The target is a bacterial putative pterin-4-alpha-carbinolamine dehydratase.

Target sequence: MAALLSDIEIQRMLGKISGWSRKGDTITKTFQFKDFLSAIDFVGGVSGVAEKANHHPDIDIRYNKVTFTLSTHSESGITQKDLDMAAQIDHVLETQPPV

Starting antibody Fv, numbered sequentially along each chain: VH: EVQLVESGGGLVQPGGSLRLSCAASGFNLGSHEMNWVRQAPGKGLEWVGEIRQLLGIITTHYAESVKGRFTISRDDSKNSLYLQMNSLKTEDTAVYYCARLWSVIDIEDNKPLGELPWGQGTTVTVSS VL: DIVMTQTPLSLSVTPGQPASISCKSSQSLVNEGGDNLLNWVLQKPGQSPQRLIYEASNRDSGVPDRFSGSGSGTDFTLKISRVEAEDVGVYYCMQDLDLTTFGQGTKLEIK

In silico complex, binder last:
Amino acid sequence: MAALLSDIEIQRMLGKISGWSRKGDTITKTFQFKDFLSAIDFVGGVSGVAEKANHHPDIDIRYNKVTFTLSTHSESGITQKDLDMAAQIDHVLETQPPV
Amino acid sequence: EVQLVESGGGLVQPGGSLRLSCAASGFNLGSHEMNWVRQAPGKGLEWVGEIRQLLGIITTHYAESVKGRFTISRDDSKNSLYLQMNSLKTEDTAVYYCARLWSVIDIEDNKPLGELPWGQGTTVTVSS
Amino acid sequence: DIVMTQTPLSLSVTPGQPASISCKSSQSLVNEGGDNLLNWVLQKPGQSPQRLIYEASNRDSGVPDRFSGSGSGTDFTLKISRVEAEDVGVYYCMQDLDLTTFGQGTKLEIK
Repeated sequence: MAALLSDIEIQRMLGKISGWSRKGDTITKTFQFKDFLSAIDFVGGVSGVAEKANHHPDIDIRYNKVTFTLSTHSESGITQKDLDMAAQIDHVLETQPPV
Repeated sequence: EVQLVESGGGLVQPGGSLRLSCAASGFNLGSHEMNWVRQAPGKGLEWVGEIRQLLGIITTHYAESVKGRFTISRDDSKNSLYLQMNSLKTEDTAVYYCARLWSVIDIEDNKPLGELPWGQGTTVTVSS
Repeated sequence: DIVMTQTPLSLSVTPGQPASISCKSSQSLVNEGGDNLLNWVLQKPGQSPQRLIYEASNRDSGVPDRFSGSGSGTDFTLKISRVEAEDVGVYYCMQDLDLTTFGQGTKLEIK
């Protein structure tokens, strides 16, 4: 599922998730944590998810603020992989007890 | 729905011990900083302590008034938080709450991510 | 320890009138990122506390816009533009820069 999404498809999909915005051929979101260690711990959780999906965000860490940037470089734009990873990153915060 | 429920309060003599429990549902306790906060009769809120797990390391911190007497712990298999209270004093008489006091912020939308639940409280009375 | 001092400790307001509560901290509540780590918490009668304002001025979800927070560093203010009956309770400022500390509380009543 590596086909480029159209502008309309991206707009529709971004409307279904919170805080992710489009910047050219990427989507980005910035999270603010209590402190540096919390930010690093979250990145660790995301890294596990990204490795399993074999799709990795660019990650920028400024003290307690973490910015994730997603794109599919091989396709020079935004694919469903990027939107799926955005949802998975959000899910790392919303951990539920195991079923 | 996200919920916290305290239990284990009761009447205890000075010098005694009591263990409070806080059962969480709708979220994983281990992914969040958890706090105990108490309120003496007719008084304001007083923070008791916190427990965090970051990068696999569990840390706890306590208010000076309870340090050395109280211990916070957690059982991930039961998704439950505990407050072990030893060497109780009459000054420890209060309603005890477990709570999440802080949440991650979505900067672009300027909103917190997730709820900040408080339990209903459990009453501890330390009296001869 | 960061000490939080509220004034007034009690407030009696005619419905529809404004209210203002001050909170001073013993040291700056600004973290390395430039954020003011000051919160306002309300405990309504018979209920558990709930947060209203985070980072000095941001309303939590569902908090009416008649509540506003302001200030920075060591001096903070909570304002209610038009007090309603449901606003009765005890208001606390709470810092989370270095552990957690509450102010003494301000009891709001309707006269």

Every structure and outcome here is a computed prediction, with no experimental measurement behind it.

## VH I105L

Q: Is the VH I105L variant predicted to bind more strongly than the starting design, our first reference?

A: No, it is predicted to bind more weakly, and the reference stands. In CDR-H3, either residue packs against target Q32 and shares a backbone hydrogen bond with it, so the contacts don't explain the loss. Isoleucine, being β-branched, may better suit a backbone paired with a target strand.

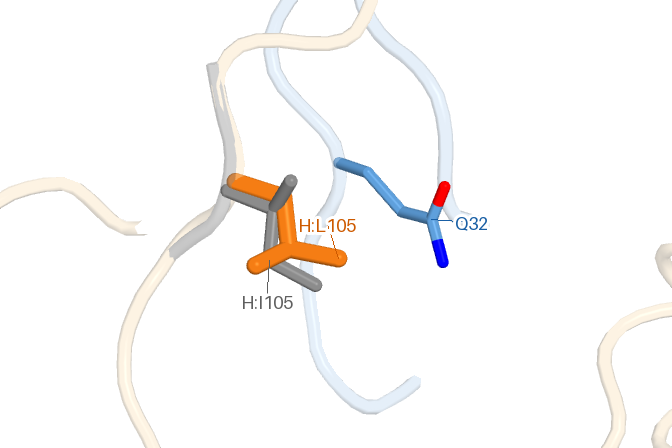
VH I105L beside target Q32, with the old side chain gray, the new one orange and the target blue. Each close-up shows one of several predicted models, with close polar atoms joined by dashes; a bond that most other predictions lack is treated as absent in the text.

## VH N28H

Q: Assume VH N28H were introduced. Is binding predicted to drop?

A: No, it is predicted to stay level, so we keep asparagine. In CDR-H1, histidine still rests against target T95 but loses the backbone hydrogen bond to it, suggesting that this bond contributes little.

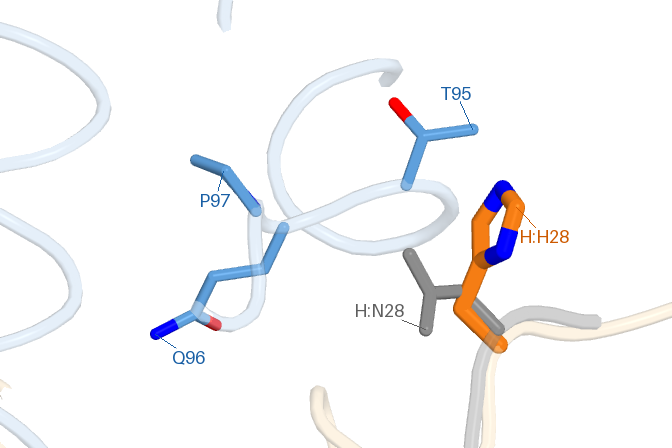
VH N28H with target T95, Q96 and P97.

## VH G26S

Q: Would swapping the reference for VH G26S improve predicted binding?

A: No, it is a lateral change, and glycine stays. This CDR-H1 glycine only grazes target Q96, and serine finds no lasting partner for its hydroxyl.

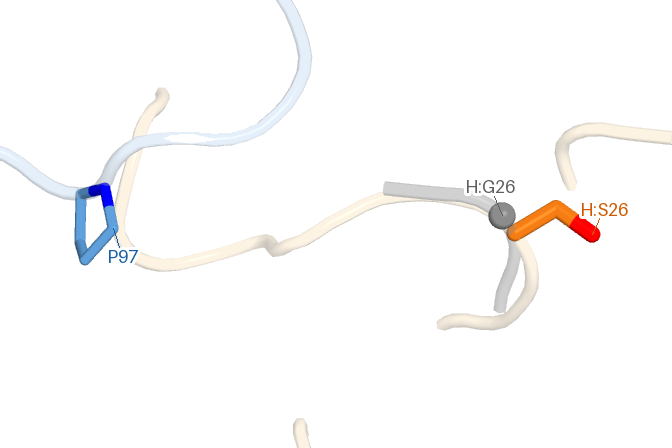
VH G26S with target P97.

## VH V104L

Q: Would VH V104L be preferred over the reference for engaging the target?

A: No, the reference is predicted to bind better and is kept. The CDR-H3 valine sits against hydrophobic target F31, F33 and L93. Leucine also reaches target F42, and VH S31 now meets target L93, but VH L113 loses that residue and VH N28 stops packing against target T95. The longer side chain may unsettle its neighbours.

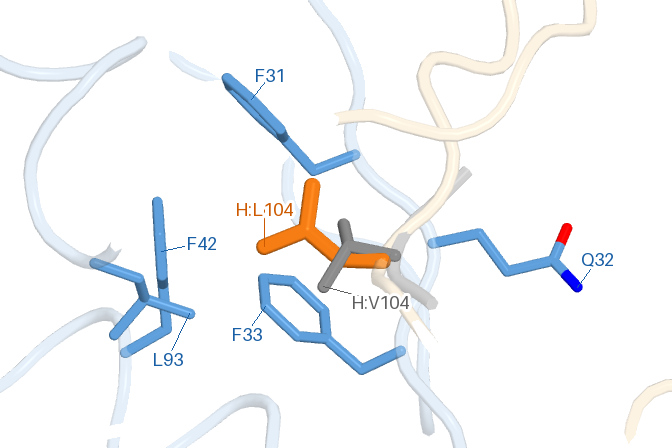
VH V104L among target F31, Q32, F33, F42 and L93.

## VH L55Y/D106H

Q: Is the VH L55Y/D106H variant predicted to bind more strongly?

A: No, modelled binding is weaker, and neither substitution is kept. In CDR-H2, tyrosine adds hydrogen bonds to the backbone of target L37 and D41 but gives up leucine's packing against the former. In CDR-H3, histidine trades a salt bridge with target K29 for packing against target G19 and K29 and a hydrogen bond to the G19 backbone. VH N28, L54 and E108 also lose contacts, and we cannot apportion the blame.

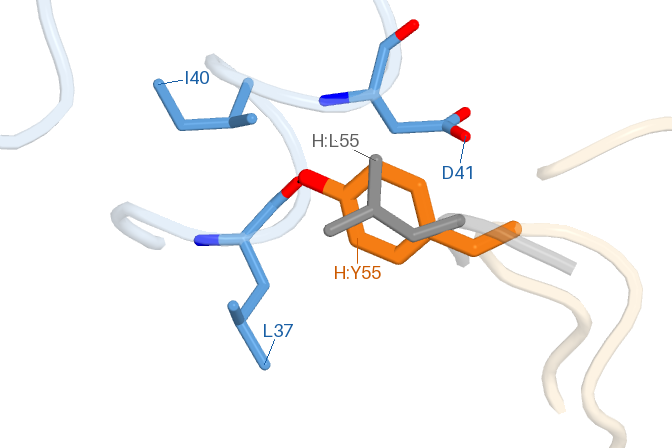
VH L55Y with target L37, I40 and D41.

## VH E108R/VL G33N

Q: Assume VH E108R/VL G33N were introduced. Is binding predicted to drop?

A: Yes, it is predicted to drop, so the reference holds. The CDR-H3 arginine loses glutamate's hydrogen bond to target S21. The CDR-L1 asparagine packs against target Y63 and bonds to target N64, where glycine made only glancing contact. Hydrogen bonds from VH K111 to target S18 and from VL D35 to target Q32 disappear, so the losses may outweigh the gains.

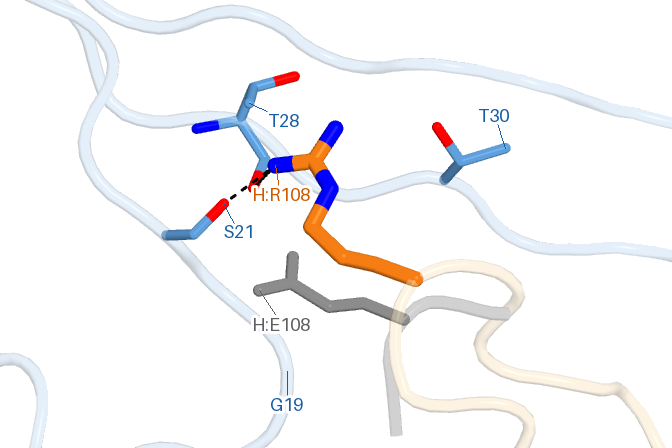
VH E108R with target G19, S21, T28 and T30.

## VH L55I

Q: Would swapping the reference for VH L55I improve predicted binding?

A: No, it is a setback, and leucine stays. Leucine lies across L37, I40 and D41 of a target helix, while isoleucine holds only D41. VH E108 also loses its bond to target S21. Branching nearer the backbone probably leaves the side chain less able to cover this helix.

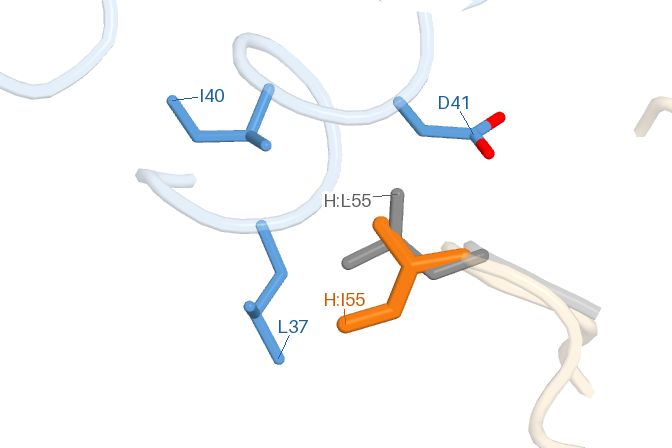
VH L55I with target L37, I40 and D41.

## VH D106V

Q: Would VH D106V be preferred over the reference?

A: Yes, it is predicted to bind better and becomes the reference. Valine replaces the salt bridge to target K29 with packing against that lysine. VH E108 leaves target S21 to pack against target K29 and hydrogen-bond with T30, while VH N28 and I107 lose their packing against target T95 and K65, respectively.

An exposed salt bridge can be worth little, since both charges must shed water to form it. Valine plausibly suits both the lysine's hydrocarbon stem and the extended backbone of CDR-H3.

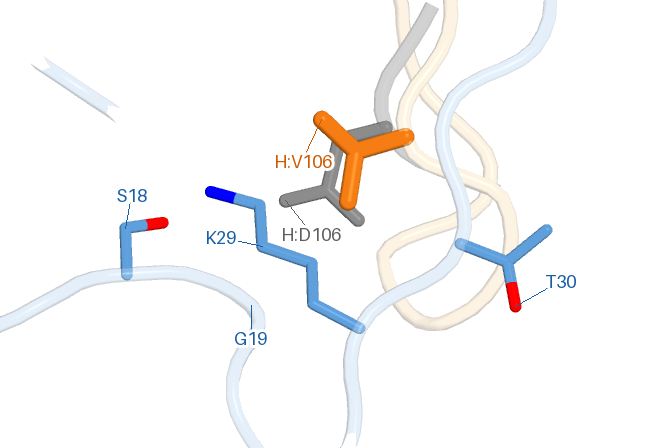
VH D106V with target S18, G19, K29 and T30.

## VH D109L/VL D35E

Q: Is the VH D109L/VL D35E variant predicted to bind more strongly?

A: Yes, modelled binding is stronger, and both substitutions enter the reference. In CDR-H3, leucine exchanges a hydrogen bond to target S18 for packing along target S18 and G19. In CDR-L1, the longer glutamate keeps the salt bridge to target K65 and the hydrogen bond to N64, and now packs against target Q32 instead of bonding to it. VL N31 loses target Y63. Added packing may explain the gain, but neither substitution can claim it alone.

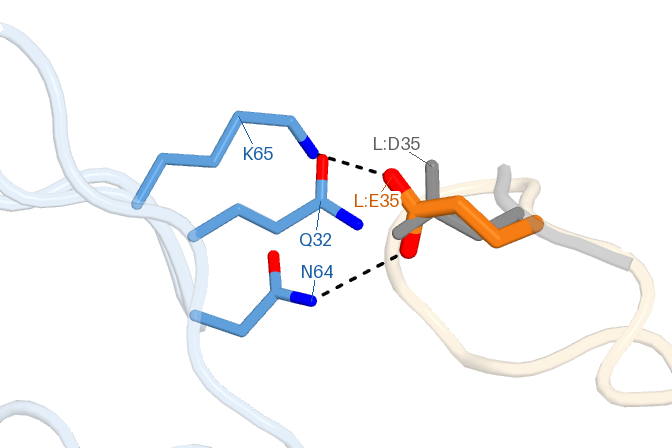
VL D35E with target Q32, N64 and K65.

## VH G26Y/L109H

Q: Assume VH G26Y/L109H were introduced. Is binding predicted to drop?

A: Yes, it is predicted to drop sharply, and we discard the pair. Tyrosine, like glycine in the reference, has no stable contact with the target. Histidine keeps the packing against target S18 and G19 and even adds hydrogen bonds to both, so the contacts leave the loss unexplained.

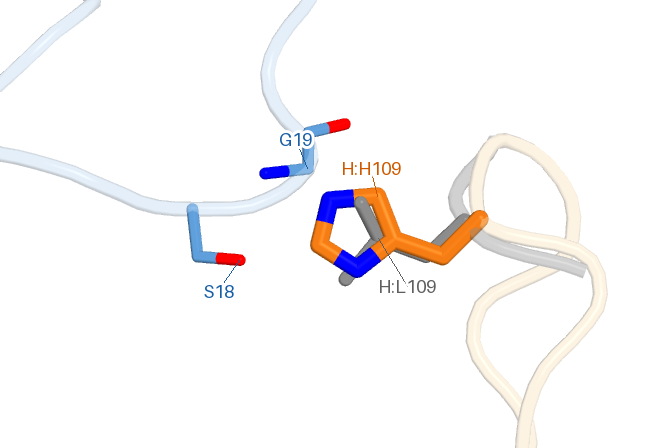
VH L109H with target S18 and G19.

## VH L109F

Q: Would swapping the reference for VH L109F improve predicted binding?

A: No, it is a large setback, and leucine stays. Phenylalanine touches the same target residues, S18 and G19, but this time the loss belongs to one substitution. A rigid ring may fit this loop less well than leucine, which would also agree with the histidine result.

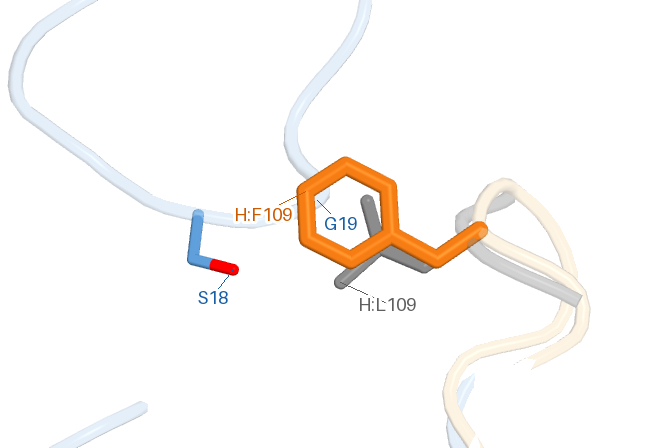
VH L109F with target S18 and G19.

## VH R52E/V104Y

Q: Would VH R52E/V104Y be preferred over the reference?

A: No, the reference is predicted to bind far better and remains. Reversing the CDR-H2 charge removes a salt bridge with target D35 and a hydrogen bond to target S38. Tyrosine retains valine's contacts with target F31, F33 and L93, and VH H32 gains a bond to that leucine's backbone. Losing arginine is a plausible cause, though the bulkier ring may also cost something.

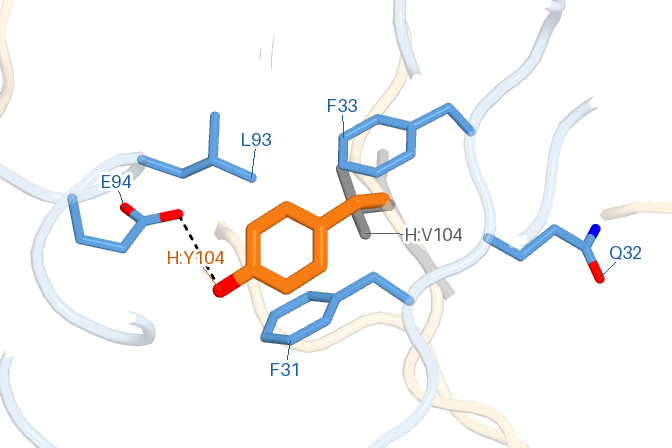
VH V104Y among target F31, Q32, F33, L93 and E94.

## VH Q53D/E108V

Q: Is the VH Q53D/E108V variant predicted to bind more strongly?

A: No, modelled binding is much weaker, and neither is kept. VH position 53, in CDR-H2, only brushes target D41 either way. VH E108, however, packs against target K29 and T30 and hydrogen-bonds to the threonine's backbone and side chain. Short, nonpolar valine does none of this, which is the likelier source of the loss.

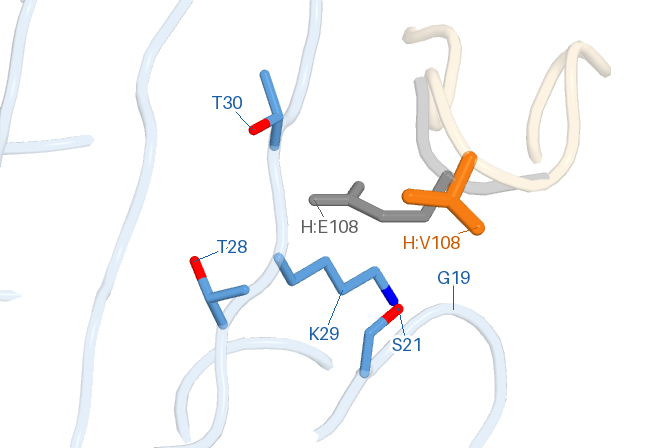
VH E108V with target G19, S21, T28, K29 and T30.

## VH R100K/I107L

Q: Assume VH R100K/I107L were introduced. Is binding predicted to drop?

A: No, it is predicted to stay level, and the reference is unchanged. At the base of CDR-H3, neither arginine nor lysine holds the target steadily. Leucine preserves the backbone bond to target T30 and packing against target T30 and Q32, and also reaches K65. VH S31 and V106 pick up target D41 and F31, respectively, without evident benefit.

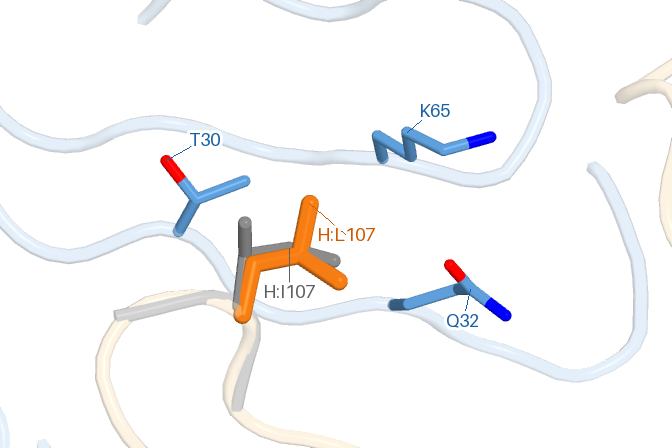
VH I107L with target T30, Q32 and K65.

## VH L54F/W102E

Q: Would swapping the reference for VH L54F/W102E improve predicted binding?

A: No, it is a lateral change and is not adopted. In CDR-H2, phenylalanine keeps target L37 and trades S38 and D41 for I40, while VH L55 loses packing against that helix. In CDR-H3, glutamate gives up tryptophan's contact with target F33 but stays against K34 and forms a salt bridge with it. The positive VH R52 now lies close to that lysine too. Gains and losses may cancel.

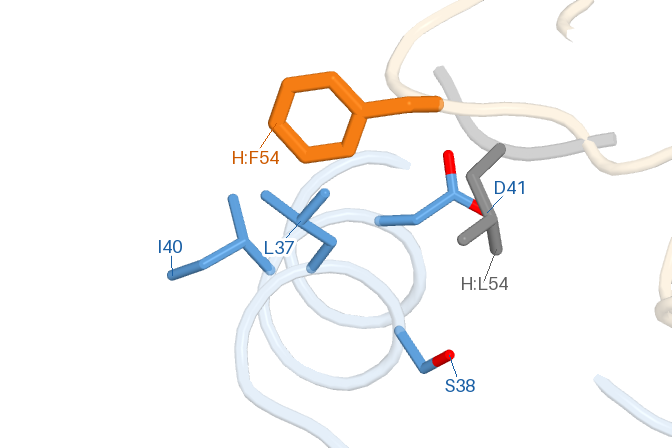
VH L54F with target L37, S38, I40 and D41.

## VH Q53T/E108I

Q: Would VH Q53T/E108I be preferred over the reference?

A: No, the reference is predicted to bind far better, so we keep it. Threonine, like glutamine, only skims target D41. Isoleucine loses glutamate's hold on target K29 and T30 and scarcely reaches S21. This again points to the glutamate's hydrogen bonds, although VH Q53 changes in both variants that remove them.

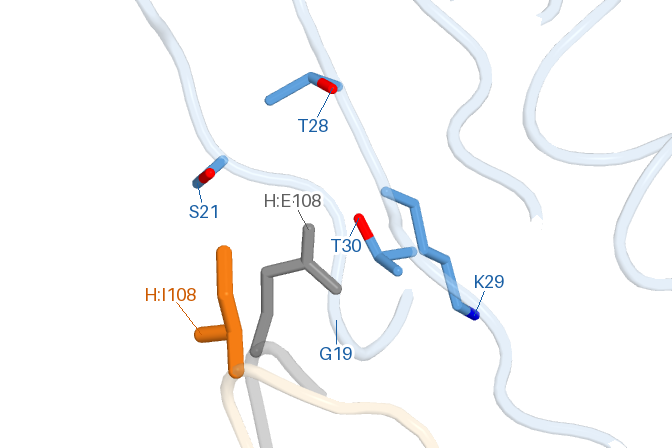
VH E108I with target G19, S21, T28, K29 and T30.

## VH I107V

Q: Is the VH I107V variant predicted to bind more strongly?

A: No, it appears comparable in the prediction, and isoleucine stays. The smaller valine loses target Q32 but keeps the packing and backbone bond with target T30. Backbone pairing seems to matter more here than the exact aliphatic side chain.

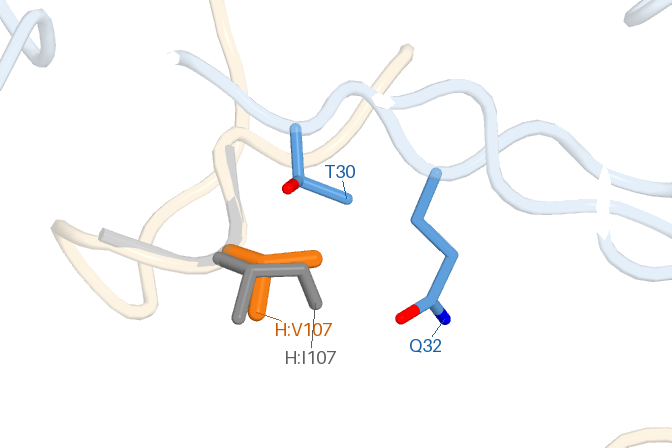
VH I107V with target T30 and Q32.

## VH N28I/VL L37S

Q: Assume VH N28I/VL L37S were introduced. Is binding predicted to drop?

A: No, it is predicted to rise, and both are carried forward. Where asparagine now only grazes target T95, isoleucine packs against target T95 and Q96. VH Q53 gains packing against target P97 and a hydrogen bond to the P98 backbone, and framework VH D76 meets target Q96, though VH V104 loses target L93. VL position 37, in CDR-L1, has no lasting target contact before or after. A closer hold on the target's tail may explain the gain, but serine could contribute indirectly.

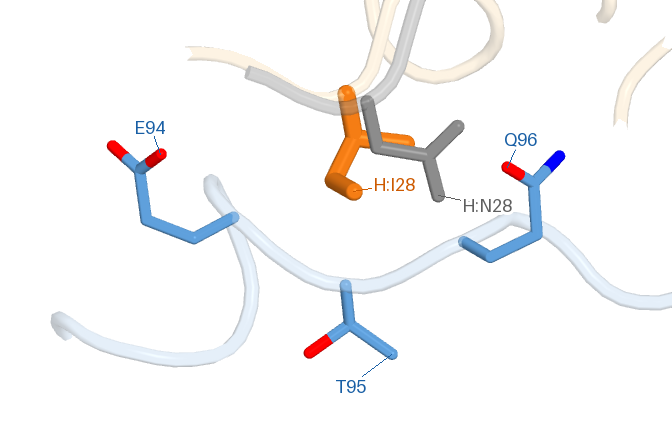
VH N28I with target E94, T95 and Q96.

## The resulting design

The best design carries VH N28I/D106V/D109L and VL D35E/L37S. It is predicted to bind far better than the starting design, and its interface is modelled with confidence.

Final sequence: VH: EVQLVESGGGLVQPGGSLRLSCAASGFILGSHEMNWVRQAPGKGLEWVGEIRQLLGIITTHYAESVKGRFTISRDDSKNSLYLQMNSLKTEDTAVYYCARLWSVIVIELNKPLGELPWGQGTTVTVSS VL: DIVMTQTPLSLSVTPGQPASISCKSSQSLVNEGGENSLNWVLQKPGQSPQRLIYEASNRDSGVPDRFSGSGSGTDFTLKISRVEAEDVGVYYCMQDLDLTTFGQGTKLEIK

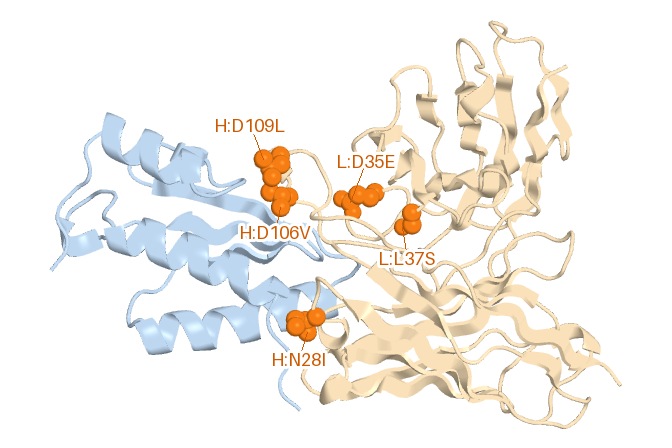
The final complex, with the target pale blue, the binder pale orange and side chains that differ from the start as orange spheres.

## What does this target want from a binder?

The predictions favor a CDR-H3 that pairs its backbone with target T30 and Q32 and presents compact aliphatic side chains. Valine suits VH 104, against target F31 and F33, and VH 106, against target K29. Isoleucine is preferred to leucine at VH 105, while VH 107 is more tolerant. Further along, they favor glutamate at VH 108, bonding to target T30, and leucine at VH 109, against target S18 and G19.

Around this core, the favored design keeps VH L55 on the target helix and matches charges: VH R52 with target D35, VH E33 with target K34, and VL E35 with target K65. VH I28 adds hydrophobic packing at the target's tail, although it and VL E35 are supported only as members of pairs.

The predictions disfavor variants that enlarge VH 104, put a ring at VH 109, or replace VH R52, L55 or E108, though several of these lessons rest on paired substitutions. Extra contacts alone do not reliably improve predicted binding, and even exchanging leucine and isoleucine can weaken it.